# Mutating a nanobody against a DUF5615 domain-containing protein

The target was a bacterial DUF5615 domain-containing protein, possibly one domain of it.

Target sequence: MTERYLANENFPGEMVRQLRNQGNDVLYAAESLVGSSDQAILDTALSQDRVVLTFDRDFGELVFRHRTPPASGIVLFRPGALSPNALLSFLQDFFASNPTVRNFFTVASPGQFRQVSLSDRRDAPL

The binder was a 119-residue nanobody with this starting sequence: QVQLAETGGGLVQPGGARTLSCAASESVFAIVIMGWYRQAPGKPRELVAEISIGREIKYGDSLKGRFTISRDNAANTVNLQMNNLAPEDTALYYCNAVTKDGNWRDHYWGQGTQVTVSS

The predicted pose of the binder on its target:
Amino acid sequence: MTERYLANENFPGEMVRQLRNQGNDVLYAAESLVGSSDQAILDTALSQDRVVLTFDRDFGELVFRHRTPPASGIVLFRPGALSPNALLSFLQDFFASNPTVRNFFTVASPGQFRQVSLSDRRDAPL
Amino acid sequence: QVQLAETGGGLVQPGGARTLSCAASESVFAIVIMGWYRQAPGKPRELVAEISIGREIKYGDSLKGRFTISRDNAANTVNLQMNNLAPEDTALYYCNAVTKDGNWRDHYWGQGTQVTVSS
């Protein structure tokens, strides 16, 4: 049920608060890693054993360029164009489904998600 | 893209029984797992039961042997037989399906069907 996350800078603060209230250990880049590069975010997540939460597609490219897993997991959210309330509902629904995200690259969309193991990622099209 | 259609929800008396059914649309990729999850208000979604294409079954820890899952691979349907229902079984029940496309696993959810056990 609980996990260790690194929420990237543009991840909604209200969702961070909710994840923390649910007992998760969330490092929030907007609080302590302002202006860090995507690579620095990945380096921090790996060193602290955290799953990255992001909307930034560039993380996918960085993950698939590395020969070894560059983080303990990555969730890339692709909600499309949503109002702020619908965006929060989408995120709440994703976490409520209780998916295993550690050791995976996960791409989440409304009503579905795709995953590939970080160990098998080199053979998977993005 | 798999679409899932749940049926069988509704109001039931304590001690009663109900069968939930879920049909998956045609899929280019094998549906390697089908299953049921539930979510009561204010609680996290929990596994009820899942069954693989090879008929390996996993039940959620909280069900106490009252539920039975079965699957028809030819029809891409999954059924959940629920017996001896109690008010704590009141929840929105979601069908889930997993397909495999190479190394990717795609997870799909239904809209959910409400089961309400009268208090």

Numbering is sequential along each chain and follows no antibody scheme. All structures and binding outcomes here came from computational prediction, not measurement.

The site centred on target residues G111 to V116, mostly strand, together with nearby F64, F105 and V107, a helix bearing D93, A96 and S97, and the tail ending in A124, P125 and L126. The binder's CDR3 lay along the strand, and binder R105, H107 and framework W109 made backbone hydrogen bonds with target Q115, F113 and G111, respectively.

## N103Q

Adding N103Q to the binder was predicted to make binding little different. In CDR3, N103 had rested against target D120 and hydrogen-bonded to its backbone. The longer glutamine only grazed target Q115, V116, D120 and R122, suggesting that the hydrogen bond had been worth little. The starting design remained the current lead.

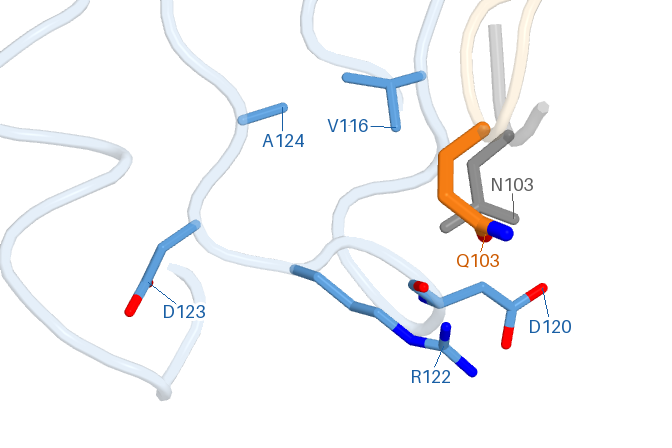
N103Q, with the old side chain gray, the new one orange, and target residues including V116, D120 and R122 blue. Each close-up shows one of several predicted models, with close polar atoms joined by dashes; the description keeps to bonds found in a majority of the models.

## D101T/D106E

The modelled interaction between the target and the D101T/D106E variant suffered, and the pair was dropped. Both CDR3 aspartates had formed salt bridges with target R114. T101 made no lasting contact, E106 touched R114 without a bridge, and binder N103 no longer packed against target D120. Losing both bridges may have mattered, but neither mutation could be blamed individually.

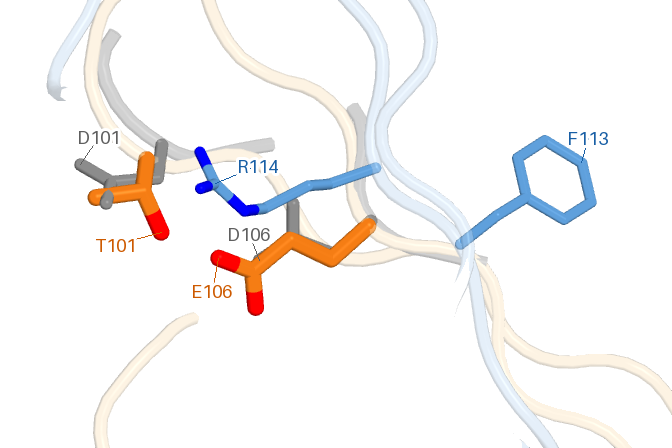
D101T/D106E beside target F113 and R114.

## H107F

The H107F variant seemed, in the prediction, to bind more strongly than the current lead, and replaced it. Binder position 107 kept its backbone bond and packing with target F113, while trading a hydrogen bond to target Q115 for packing against that residue. A nonpolar ring probably covered these neighbouring strand side chains better than the smaller, polar histidine.

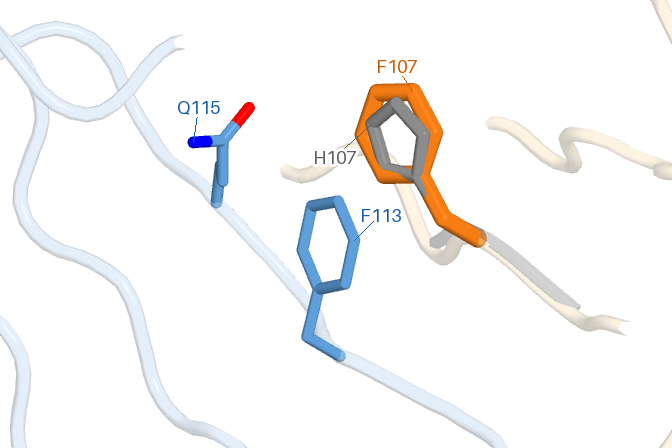
H107F with target F113 and Q115.

## F107Q

It appeared that F107Q left predicted affinity lower, so F107 stayed. Glutamine preserved the backbone bond and contact with target F113 but no longer lay against target Q115, and binder W104 lost its packing with target P125. A flexible amide was apparently a poor substitute for the broad phenyl face.

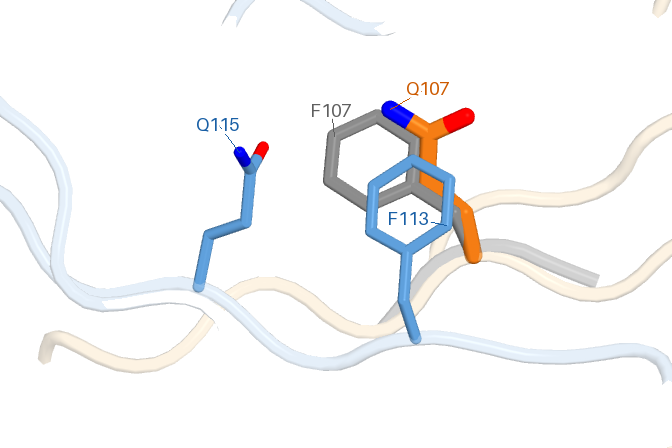
F107Q with target F113 and Q115.

## D106N

In the D106N variant, computed binding was stronger than in the current lead, and the mutation was carried forward alongside H107F. The similarly sized, neutral asparagine still rested on target R114 but gave up the salt bridge, and binder W104 stopped packing against target P125. These losses did not explain the gain, though they indicated that binder position 106 needed no negative charge.

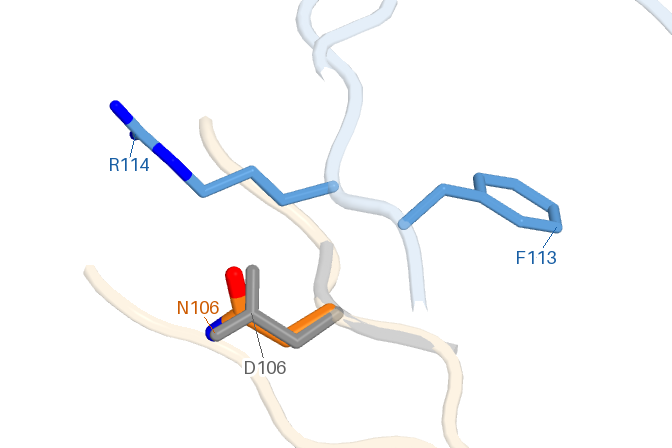
D106N next to target F113 and R114.

## N106M

The model said that N106M left the interface about as strong as before, and N106 was retained. Methionine leaned on target R114 as asparagine had, so a longer, more hydrophobic side chain seemed to offer nothing extra there.

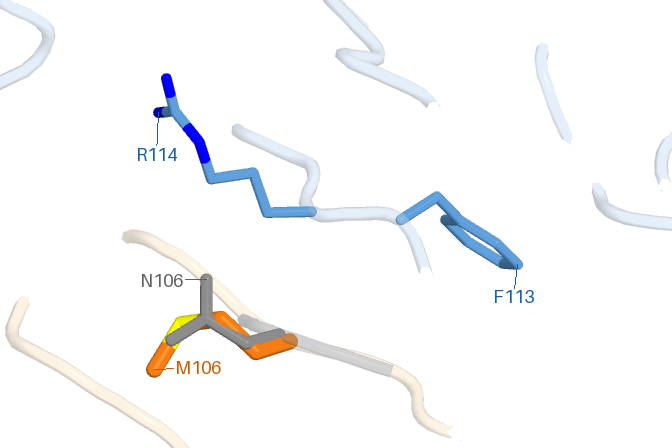
N106M next to target F113 and R114.

## Y108F

Adding Y108F was expected to make no appreciable difference to binding, and the current lead kept Y108. Either ring at this CDR3 position lay against target Q112. Because phenylalanine lacks only the hydroxyl of tyrosine, the ring was probably the useful part.

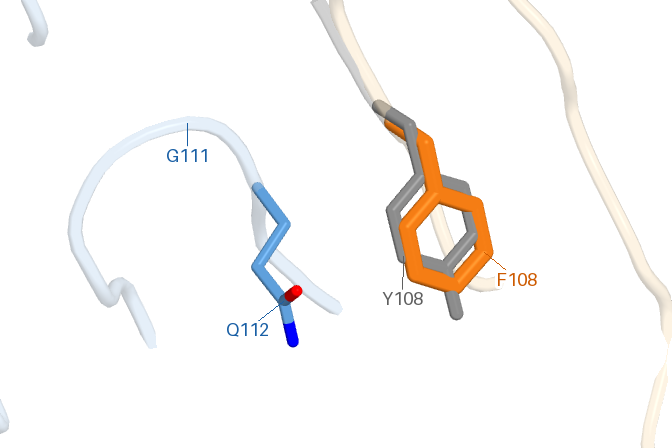
Y108F alongside target G111 and Q112.

## W104Q

The predicted interaction with the target suffered in the W104Q variant, which was set aside. The CDR3 tryptophan had contacted target F64, F105, V107, R114, Q115 and V116, whereas glutamine reached only R114 and V116. The smaller, polar side chain presumably could not fill the largely hydrophobic pocket that the indole had occupied.

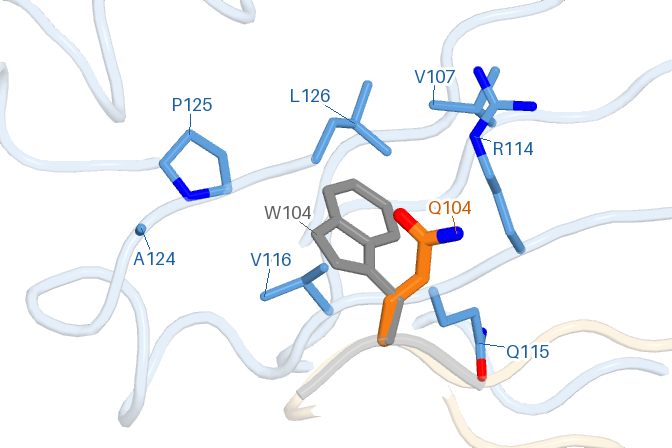
W104Q among target V107, R114, Q115, V116 and P125.

## W104D/F107L

The W104D/F107L variant seemed to bind far less strongly than the current lead in the model, and was discarded. It could not be placed reliably on the target, so its contacts were unknown. A short, charged aspartate was a plausible mismatch for the tryptophan's pocket, but leucine also removed the ring covering target F113 and Q115, and the two effects could not be separated.

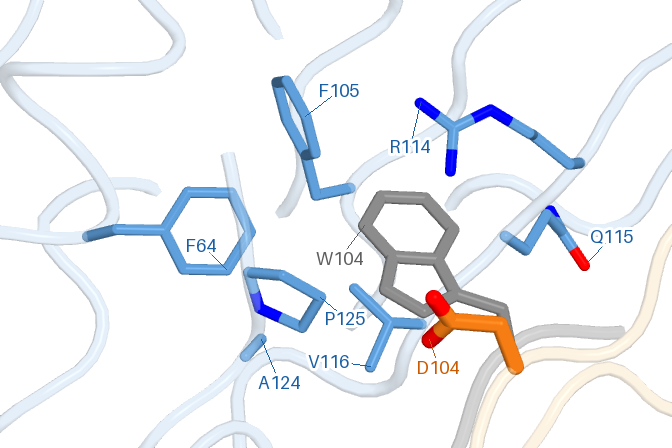
W104D, with the variant laid onto the earlier design's pose, near target F64, F105, R114 and V116.

## N103R/Y108P

It appeared that N103R/Y108P left computed affinity far lower, and neither mutation was kept. In the current lead, N103 only brushed target Q115, V116 and D120, while Y108 rested on target Q112. The variant gave no trustworthy bound arrangement. Proline restricts the backbone and may have disrupted the pairing made by binder residues 107 and 109, although the arginine could have contributed too.

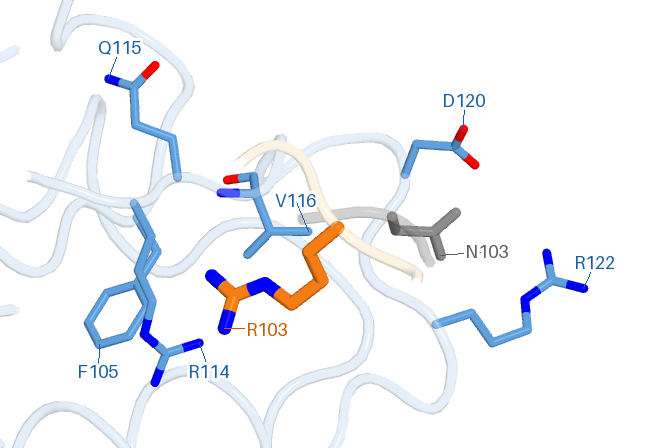
N103R, with the variant superimposed on the earlier design's pose, near target Q115, V116, D120 and R122.

## F107R/Y108W

In the F107R/Y108W variant, predicted binding was far weaker than in the current lead, which stood. The original rings had covered target F113, Q115 and Q112, but the variant's position was too uncertain to assign contacts. A charge at binder position 107, extra bulk at 108, or both may have been responsible.

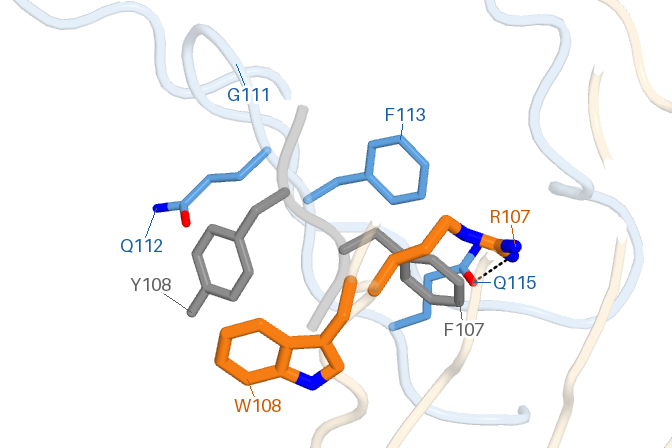
F107R/Y108W with target G111, Q112, F113 and Q115.

## F107I/Y108E

According to the model, F107I/Y108E weakened the interface, and the pair was not adopted. I107 kept the backbone bond with target F113 and the packing with F113 and Q115, while E108 still met target Q112. The unchanged partners did not explain the decline. Flat rings may have fitted this strand better, but neither mutation was tried alone.

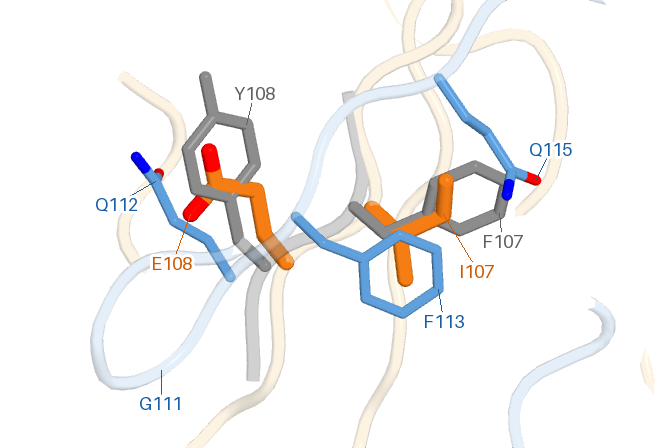
F107I/Y108E with target G111, Q112, F113 and Q115.

## W104V

Adding W104V to the binder was predicted to make binding weaker, so tryptophan stayed. Valine lost the contacts with target F64, F105, V107 and R114 to V116, and packed only against target L126. Hydrophobicity without the indole's reach was apparently insufficient.

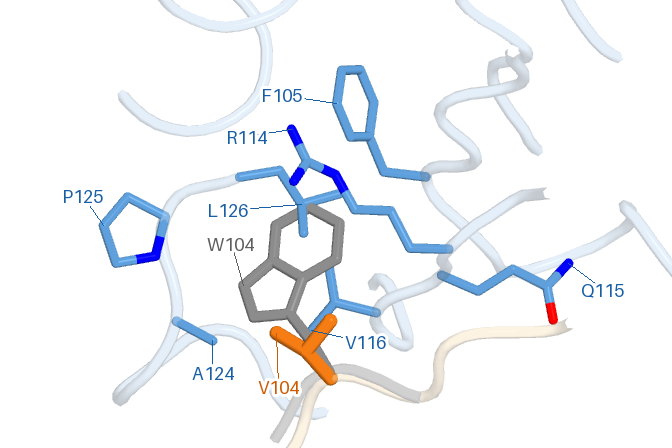
W104V among target F105, R114, V116 and L126.

## Y108H

The computed interaction between the target and the Y108H variant suffered, and Y108 was kept. Histidine formed a hydrogen bond with target Q112 in place of the tyrosine's packing. Together with the tolerated phenylalanine, this suggested that a six-membered ring lying against Q112 was worth more than a polar link to it.

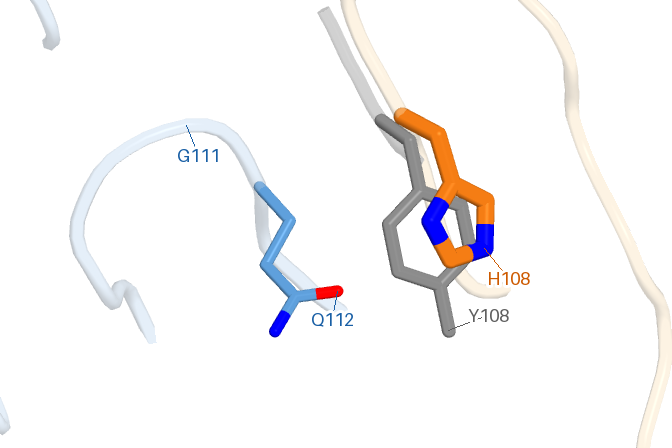
Y108H alongside target G111 and Q112.

## N103I

The N103I variant seemed, as modelled, to bind about as strongly as the current lead, and was not carried forward. Isoleucine replaced the asparagine's glancing contacts with packing against target V116, R121 and A124, and binder W104 also gained contact with A124. Why the added packing brought no clear benefit was not evident.

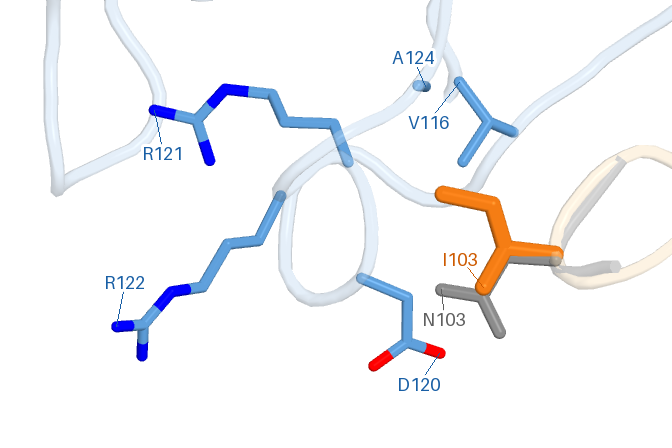
N103I near target V116, R121 and A124.

## W104N

It appeared that W104N left predicted affinity far lower, and it was rejected. Asparagine touched only target R114 and P125, and binder framework residue R45 lost the salt bridge it made with target D93 in the current lead. As with glutamine and valine, an underfilled pocket was the likely cause. The framework change hinted at a wider disturbance.

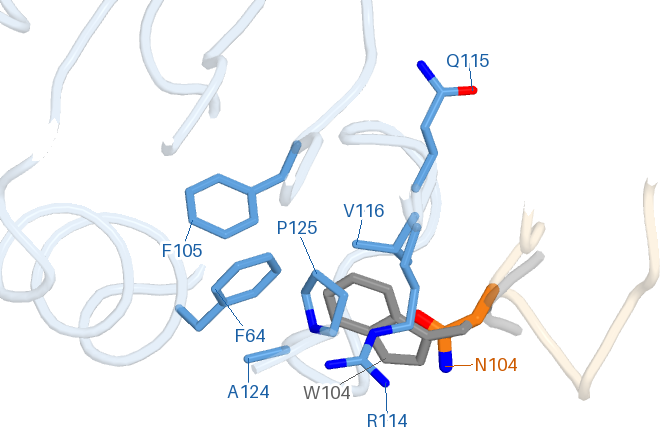
W104N among target F64, F105, R114 and P125.

## N103P/R105T

In the N103P/R105T variant, modelled binding was stronger than in the current lead, and both mutations were adopted. P103 settled against target V116 and A124, where asparagine had only skimmed the surface, and T105 preserved the arginine's backbone bond with target Q115. Between them, binder W104 gained packing with target A124 and P125 and a hydrogen bond to the P125 backbone.

Rigid proline and strand-favoring threonine may have steadied the loop around the tryptophan. Neither was isolated, so the credit belonged to the pair.

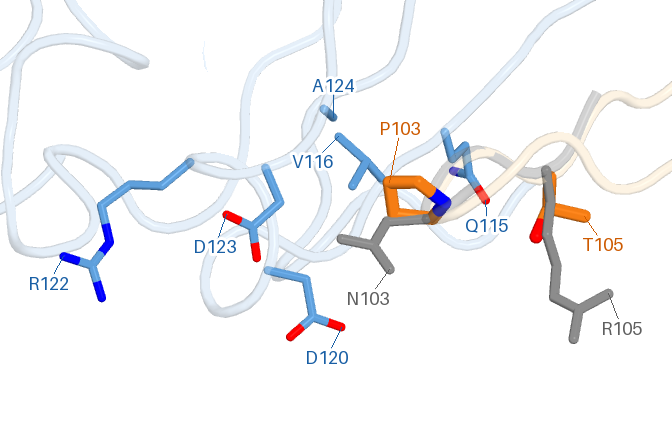
N103P/R105T near target Q115, V116 and A124.

## V32N/E56R

The model said that V32N/E56R left the interface about as strong as it had been, and the current lead was unchanged. Binder positions 32 in CDR1 and 56 in CDR2 had no persistent target contact before or after, which probably explained the lack of effect.

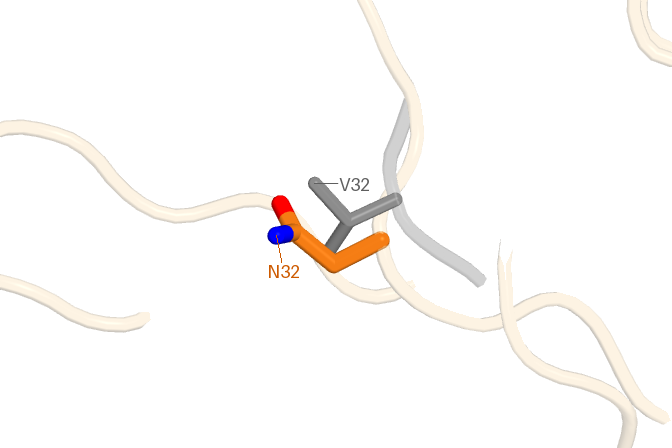
V32N, with no target residue close enough to be drawn.

## The final design

The best design overall carried N103P/R105T/D106N/H107F. It was predicted to bind far better than the starting nanobody, and its interface was modelled with confidence.

Final sequence: QVQLAETGGGLVQPGGARTLSCAASESVFAIVIMGWYRQAPGKPRELVAEISIGREIKYGDSLKGRFTISRDNAANTVNLQMNNLAPEDTALYYCNAVTKDGPWTNFYWGQGTQVTVSS

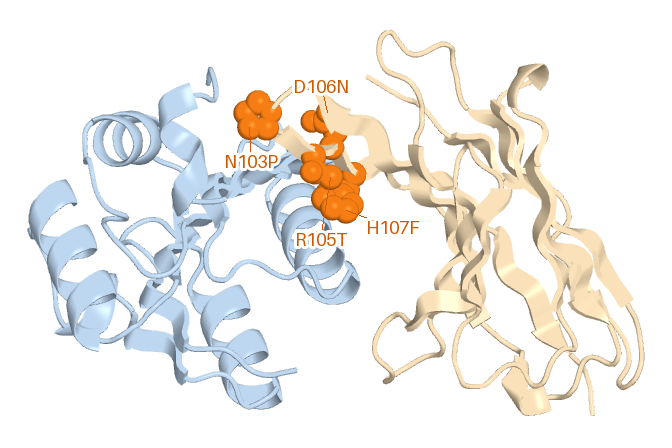
The whole final complex, with the target pale blue, the binder pale orange and side chains that differ from the start as orange spheres.

## What this target wanted from a binder

The predictions favored a CDR3 paired with the target strand through the backbones of binder residues 105 and 107, extended by framework W109. In the final framework, Q1 also hydrogen-bonded to target Q112 and R45 formed a salt bridge with target D93.

Among binder side chains, they favored tryptophan at 104 for the pocket around target F105, V107 and V116, phenylalanine at 107 over target F113 and Q115, and tyrosine or phenylalanine at 108 against target Q112. At binder position 106, neutral asparagine did better than aspartate despite facing target R114, and methionine did about as well as asparagine. Binder position 103 tolerated glutamine and isoleucine, and improved the prediction as proline combined with threonine at 105.

The predictions argued against smaller residues at binder position 104 and against polar replacements such as glutamine at 107 or histidine at 108. With less certainty about the individual culprits, they also disfavored D101T/D106E and the paired mutations that put an aliphatic or charged residue at 107, or proline, tryptophan or glutamate at 108.